# Reading an antibody interface on RsbW

The target is the serine-protein kinase RsbW from Alphaproteobacteria, or possibly one domain of it.

Target sequence: MEDTRLDIAATAENLKEIRQFVRNYIDKCGGLDQYKDELVLAIDEACQNVVRHAYKDIKGEIALKLSFKNNEFIVTVEDDGTPAIPEKIKPRNLDDVKPGGLGTFFINQIMDSVSFQLSSPHWTNCLIMKKKIK

The site combines strands with neighboring loops, and the binder is an antibody Fv.

Starting design: VH: EVKLVESGGGLVKLGGSLKLSCAASGFTFSSSRFSWVRQTPEKRLELVAAIGTSSSAIYYPDTVKGLFTISRDNAKNTLYLQMSRLKSEDTALYYCTRWSVDDDDPDNGPYWGQGTSVTVSS VL: DIVLTQSTSSLSASLGDRVTITCRASQDIYNKLSWYQQRPDGTVKLLIYYTSSLQSGVPSRFSGSGSGTDYSLTITNLEQEDIATYFCQQILSFFLFTFGGGTKLEIK

Computed backbone of the complex, before any changes:
Amino acid sequence: MEDTRLDIAATAENLKEIRQFVRNYIDKCGGLDQYKDELVLAIDEACQNVVRHAYKDIKGEIALKLSFKNNEFIVTVEDDGTPAIPEKIKPRNLDDVKPGGLGTFFINQIMDSVSFQLSSPHWTNCLIMKKKIK
Amino acid sequence: EVKLVESGGGLVKLGGSLKLSCAASGFTFSSSRFSWVRQTPEKRLELVAAIGTSSSAIYYPDTVKGLFTISRDNAKNTLYLQMSRLKSEDTALYYCTRWSVDDDDPDNGPYWGQGTSVTVSS
Amino acid sequence: DIVLTQSTSSLSASLGDRVTITCRASQDIYNKLSWYQQRPDGTVKLLIYYTSSLQSGVPSRFSGSGSGTDYSLTITNLEQEDIATYFCQQILSFFLFTFGGGTKLEIK
Repeated sequence: MEDTRLDIAATAENLKEIRQFVRNYIDKCGGLDQYKDELVLAIDEACQNVVRHAYKDIKGEIALKLSFKNNEFIVTVEDDGTPAIPEKIKPRNLDDVKPGGLGTFFINQIMDSVSFQLSSPHWTNCLIMKKKIK
Repeated sequence: EVKLVESGGGLVKLGGSLKLSCAASGFTFSSSRFSWVRQTPEKRLELVAAIGTSSSAIYYPDTVKGLFTISRDNAKNTLYLQMSRLKSEDTALYYCTRWSVDDDDPDNGPYWGQGTSVTVSS
Repeated sequence: DIVLTQSTSSLSASLGDRVTITCRASQDIYNKLSWYQQRPDGTVKLLIYYTSSLQSGVPSRFSGSGSGTDYSLTITNLEQEDIATYFCQQILSFFLFTFGGGTKLEIK
């Protein structure tokens, strides 16, 4: 399946459009029906974290990239928000950057790999989530 | 080839208004981010406005917030800066800059136009 | 509010010389630092991005280095066309980028 990309303002109002974009991509991939609702949930929680935490006084953006190759679903969520606190950059997950905990729990239960980095040349924060489809 | 051509600069009286344009070609305008950067007579470079691929993702520094408005017209491949209530410290050379958002783009730096000069006189 | 300090505002050197221009950031910028050349006619050209990556078409006598808060641009074998002002820029966030004060290079 061809890789796809969505660049969109990081607002609560746009989360519905993000979910629909993800559903449409998953439908086009085929063979992902049993994973669809949980993949949408994981991506929705990741984007909610950007909306709540990444931007202060500015209306920022989310870059969402989706890939399905070799039975591996890969999601990249990027933003231009405040850089994550250094101790939260450790190769763990996003649960160290938020108070709620429940959304991060779902991401870690759904995805096989969740990593975070500051190394993108065009974006500040980069979250990468992967799931191997059997 | 990427081209950015600023226009609309000139002499304007204190308190006046001016609209700058940046005509762009040689890249996909709608998937680019843009900023206006000015160079003061003291040769300092300052960000004055930034706009994302979404027209609602916008930033202004406090020095121009409420006075300048950045906008983009994707159908015309044109970036704008509307300036209002101009002050002497707004005298500068105004550059348009274009930024890629694609991590696969081997050309990672912004492209700059030649600039358009704004002089605010009393 | 990331301040970049180029401690040298003006620099004079001879053809063939090696010069180093420094840039210090007020906080860690995670190697997201670029160097620009502004020629006397006002044209601005990217030289180095991501601390040490050479932009296409830029001569290899330009190089960048650094990490954390301390960065530098090195120009070797200076040529007449290197007469310019050199600016560093941090781009930790696209919406909040800032520039150094510039270093004017003259060749005698």

The target's strands contribute R5, D7, E61 and T124, while its loops supply I58, D80 to P83, and L118 to W123. Target residues have no prefix. Binder residues carry H: or L: for the heavy or light chain and are numbered sequentially along each.

All structures and binding changes here come from a computational model, and none is measured. Each candidate adds mutations to the incumbent, the best design so far, and is compared with it.

## The strands and the W123 loop

Q: Does H:G52D + H:V101A make the modelled binder stickier?

A: No, it is predicted to be far less sticky, with no reliable pose. In the incumbent, H:G52 grazes E61, so aspartate may bring crowding and charge repulsion. H:V101 rests against W123, and alanine offers that ring less surface. Either mutation could be responsible.

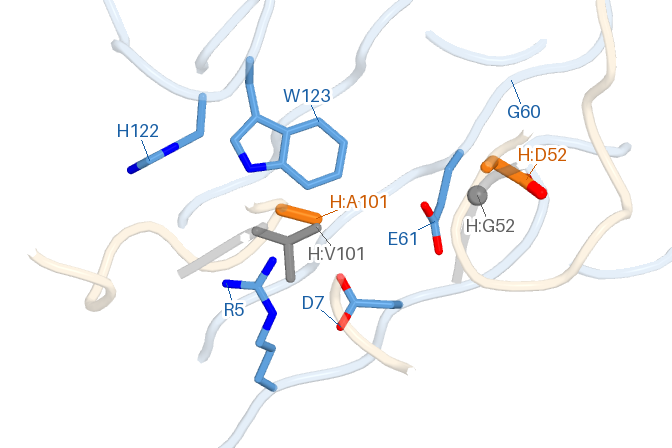
H:G52D and H:V101A near E61, R5 and W123, with old side chains gray, new ones orange and target residues blue. Only one of the repeated predictions is pictured each time, with dashes for its possible hydrogen bonds; the text follows the consensus of the predictions, so the two can differ.

Q: Should L:K32L + L:F94A be avoided?

A: Yes, predicted binding drops sharply, and the model cannot place the binder with confidence. L:K32 donates a hydrogen bond to the W123 backbone, which leucine's side chain cannot do. L:F94 only brushes D80, though its ring might support the binder's own loop.

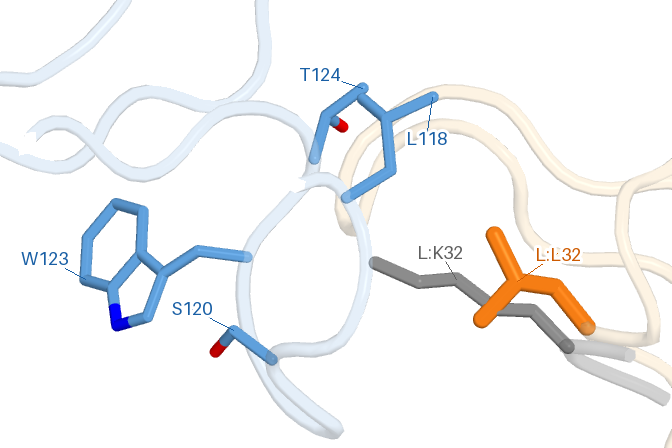
L:K32L laid onto the incumbent's pose, beside L118, S120, W123 and T124.

Q: Is predicted binding better after H:T53V + H:D102E, or not?

A: Better in the model, yes, and this candidate becomes the incumbent. H:V53 gives up threonine's side-chain hydrogen bond to E61, keeps the backbone one, and settles against D7. Nearby, H:S54 gains contact with I8. H:E102 retains the bond from its backbone to H122. Closer packing along the strand may explain the gain, but neither mutation is tested alone.

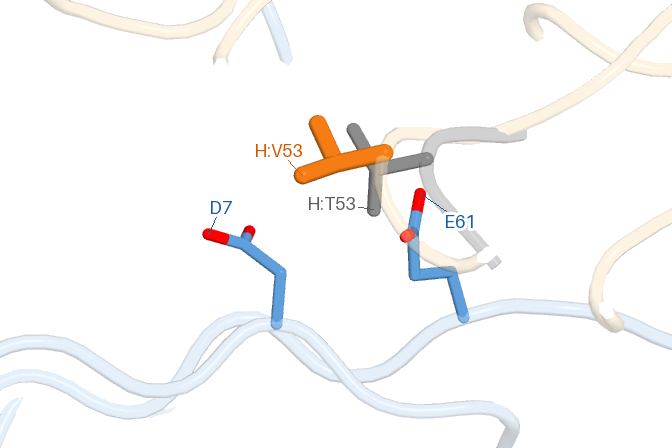
H:T53V beside D7 and E61.

Q: Does H:V101T + L:Y30L make the modelled binder stickier?

A: Yes, it is predicted to be stickier, and both mutations carry forward. Threonine has roughly valine's shape, so H:T101 preserves the packing and backbone bond with W123 while its hydroxyl bonds to R5. L:L30 covers P83 and L118 as tyrosine does, and its backbone gains a bond to S119.

Elsewhere, L:Y50 forms hydrogen bonds with S119, and H:D103 meets P121. The pair plausibly works by adding polar contacts without sacrificing packing.

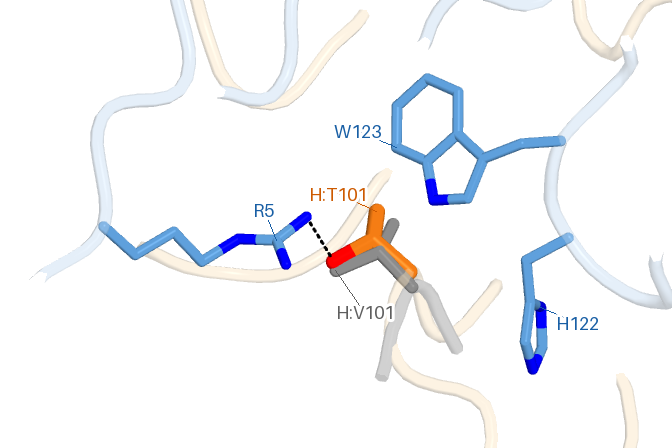
H:V101T with R5, H122 and W123.

## Around I58, E61 and the loop backbones

Q: Should H:G52E + L:L96E be avoided?

A: Yes, computed binding falls steeply, and no dependable pose emerges. L:L96 lies against I58, a nonpolar partner poorly suited to glutamate. Replacing H:G52 also puts a bulky acid near E61, so both mutations are plausible mismatches.

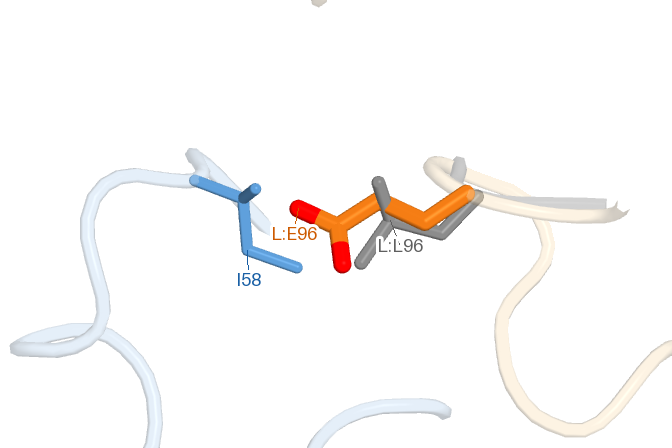
L:L96E overlaid on the incumbent's pose, next to I58.

Q: Is predicted binding better after H:I58V + L:K32L, or not?

A: Not better. It is predicted to be far worse, with an uncertain pose. H:I58 hardly reaches K59, whereas the incumbent's L:K32 bonds to T124 and the backbones of S120 and W123. Both candidates containing L:K32L fare badly, which points toward the lost amino group without isolating it.

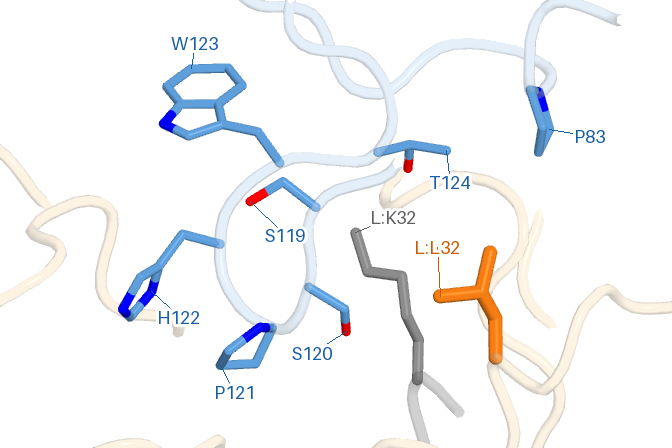
L:K32L beside P83 and the stretch from S119 to T124.

Q: Does H:V53S + H:Y59I make the modelled binder stickier?

A: No, it is expected to be much less sticky, and it finds no convincing pose. H:V53 lies against D7, and H:Y59 against the target's I58. Both replacements are smaller and may leave those surfaces poorly covered.

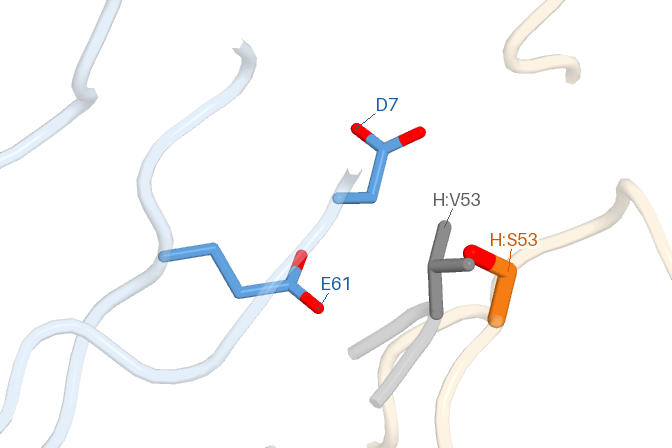
H:V53S placed on the incumbent's pose, near D7 and E61.

## The D80 to P83 loop and its neighbors

Q: Should H:S100G + L:S93Y be avoided?

A: Not necessarily; the prediction is about neutral, and the incumbent stays. H:G100 keeps the bond to H122, which comes from its backbone and needs no side chain. L:Y93 exchanges serine's bond to the D80 backbone for packing along G81, T82 and P83.

Among other shifts, H:D103 bonds to S120 but approaches the like-charged E78, H:E102 loses its bond to H122, and L:L92 leaves P83. Gains and losses appear to cancel.

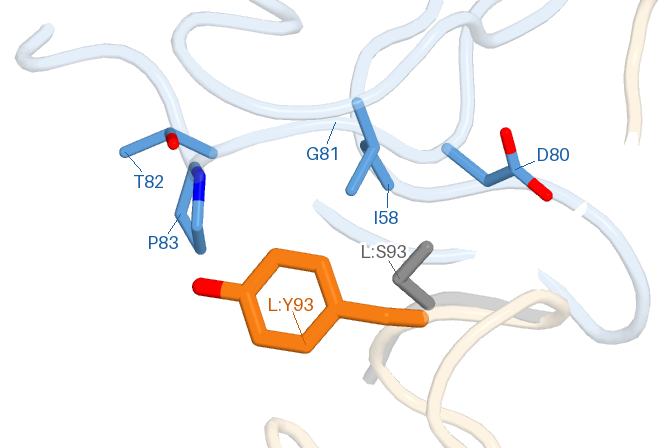
L:S93Y beside I58 and the loop from D80 to P83.

Q: Is predicted binding better after H:A57K + L:L92P, or not?

A: Not better. Computed binding is much worse, and the pose is unresolved. H:A57 sits against E61, where lysine might be too large despite its complementary charge. L:L92 contacts P83 and bonds through its backbone to T124. Proline restricts the backbone and lacks an amide hydrogen, so it could disrupt that arrangement.

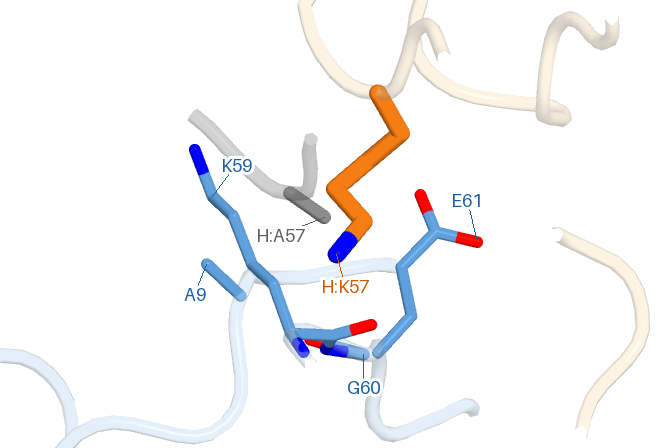
H:A57K near A9, K59, G60 and E61.

Q: Does H:R33L + L:L92I make the modelled binder stickier?

A: No, the prediction is far less sticky, without a trustworthy pose. H:R33 forms salt bridges with E61 and D80 and leans on W123. Leucine cannot pair with either acid, making it the likelier cause, although isoleucine's different branching could also disturb the fit at P83.

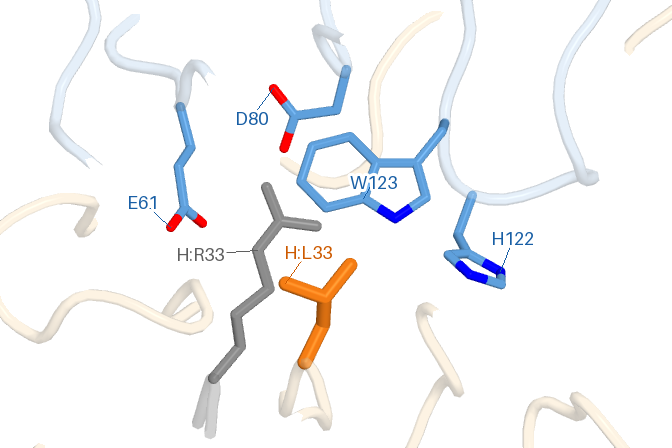
H:R33L among E61, D80, H122 and W123.

Q: Should H:R33K + H:D103P be avoided?

A: Yes, predicted binding drops greatly, and the pose shifts. H:K33 keeps the D80 salt bridge but loses arginine's contacts with E61 and W123. H:P103 only skims the target, where aspartate rests against P121 and H122.

H:T101 also loses its hold on W123, and H:E102 its bond to H122. New contacts, such as H:W99 against H122, do not compensate. Arginine's broad, forked tip may matter beyond its charge, or proline may distort CDR-H3.

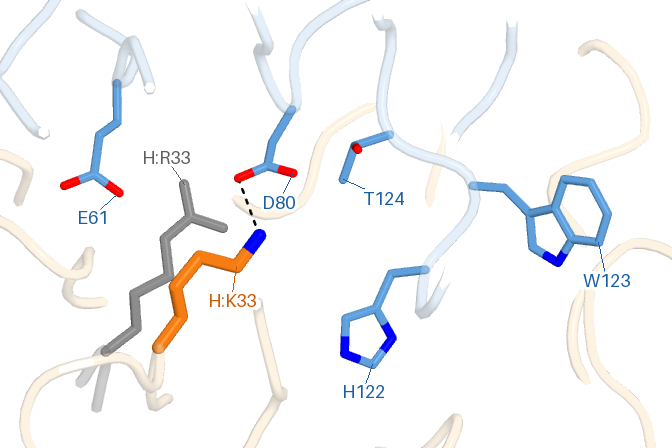
H:R33K with E61, D80 and H122 to T124.

## The L118 to T124 stretch and adjoining surfaces

Q: Is predicted binding better after H:T101Q + L:K32R, or not?

A: Not better. It is far worse in the model, with no settled pose. H:T101 fits against W123 while bonding to R5, and L:K32 bonds to backbone groups in the same target loop. The mutations preserve polarity and charge but enlarge the side chains, suggesting that shape matters at one or both positions.

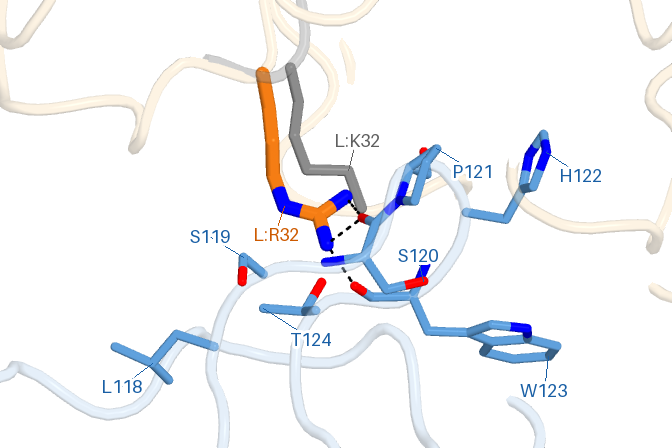
L:K32R beside the stretch from L118 to T124.

Q: Does H:N108H + L:S93Q make the modelled binder stickier?

A: Yes, it is computed to be stickier and becomes the incumbent. L:Q93 keeps serine's bond to the D80 backbone, adds one to the G81 backbone, and nestles against G81. H:H108, like the asparagine it replaces, only grazes H122.

L:K32 also gains bonds to the backbones of L118 and T124, while H:D103 loses its packing and L:L30 its bond to S119. Glutamine's longer polar reach is an appealing explanation, but the credit belongs to the pair.

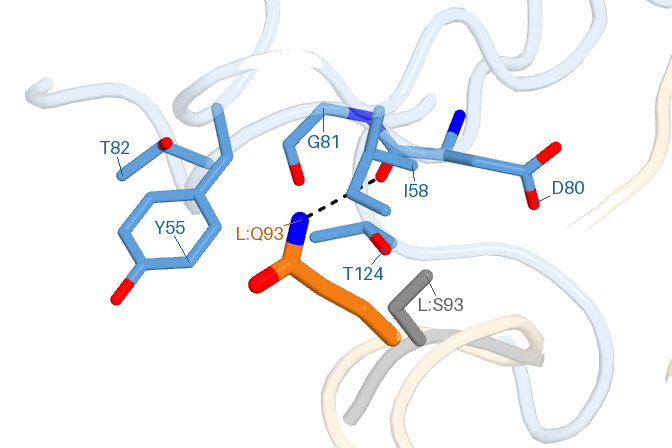
L:S93Q near D80, G81 and T82.

Q: Should H:H108N + L:F97P be avoided?

A: Yes, expected binding falls sharply. The restored H:N108 actually touches and bonds to H122, and neither residue at L:97 has a steady target contact, so the direct contacts do not explain the result. Elsewhere, L:K32 loses its bonds to the L118 and T124 backbones. Proline may reshape CDR-L3, though the reversion could contribute too.

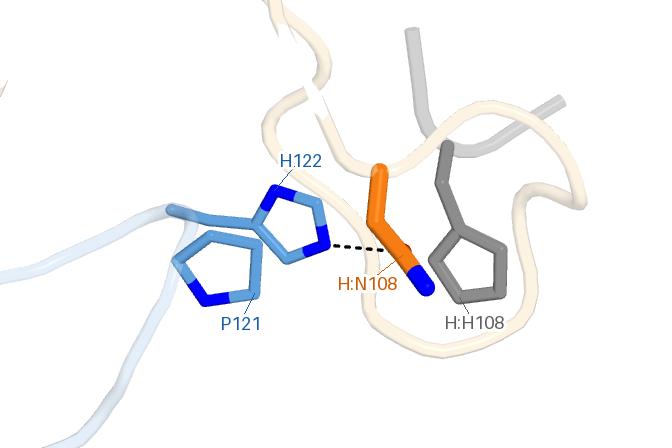
H:H108N beside P121 and H122.

Q: Is predicted binding better after H:G52Q + H:Y59H, or not?

A: Not better. The prediction is far worse. H:Q52 gains packing against E61, but H:A57 loses its own, and H:H59 gives up tyrosine's contact with I58. L:K32 again loses its bonds to the L118 and T124 backbones.

Aspartate, glutamate and neutral glutamine at H:52 all accompany large losses, so limited room fits the pattern better than charge alone. Each, however, comes with a second mutation.

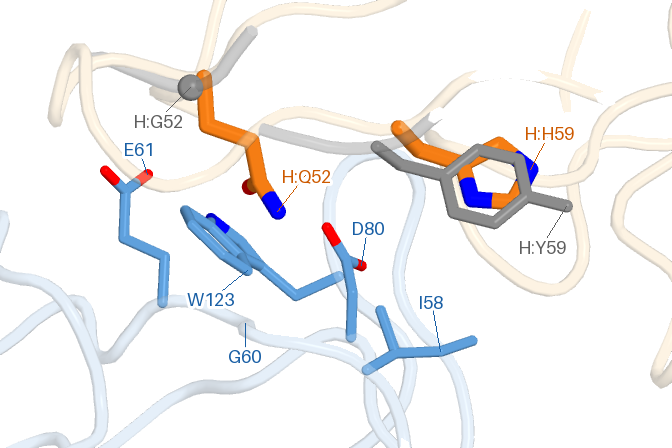
H:G52Q and H:Y59H near I58, G60 and E61.

## The whole interface

The best design is the incumbent carrying H:T53V + H:V101T + H:D102E + H:N108H + L:Y30L + L:S93Q. It is predicted to bind far better than the start, with a confidently modelled interface.

Final design: VH: EVKLVESGGGLVKLGGSLKLSCAASGFTFSSSRFSWVRQTPEKRLELVAAIGVSSSAIYYPDTVKGLFTISRDNAKNTLYLQMSRLKSEDTALYYCTRWSTEDDDPDHGPYWGQGTSVTVSS VL: DIVLTQSTSSLSASLGDRVTITCRASQDILNKLSWYQQRPDGTVKLLIYYTSSLQSGVPSRFSGSGSGTDYSLTITNLEQEDIATYFCQQILQFFLFTFGGGTKLEIK

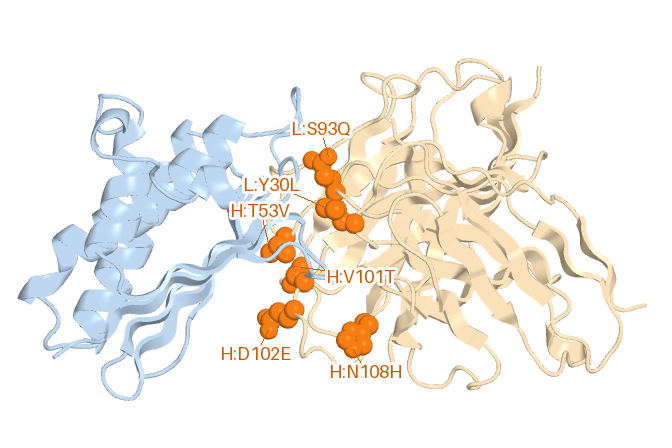
The final complex, with the target pale blue, the binder pale orange, and side chains that differ from the start as orange spheres.

The predictions favor arginine at H:33 to span E61 and D80, and lysine at L:32 to bond with backbone oxygens from L118 to T124. Around them, they favor a compact, polar threonine at H:101 for R5 and W123, and glutamine at L:93 for the D80 and G81 backbones. Glutamate at H:102 forms a salt bridge with R5 in the final model.

For packing, the favored design places H:V53 on D7, H:Y59 and L:L96 on I58, L:F95 on G60 and D80, and leucines at L:30 and L:92 around P83.

Because the mutations come in pairs, individual cautions remain inferences. The predictions argue against enlarging H:G52 or H:A57, putting an acid beside I58, introducing proline at the tested CDR3 positions, or replacing H:R33 or L:K32, even with another positive residue. They favor adding hydrogen bonds while keeping the main packing contacts intact.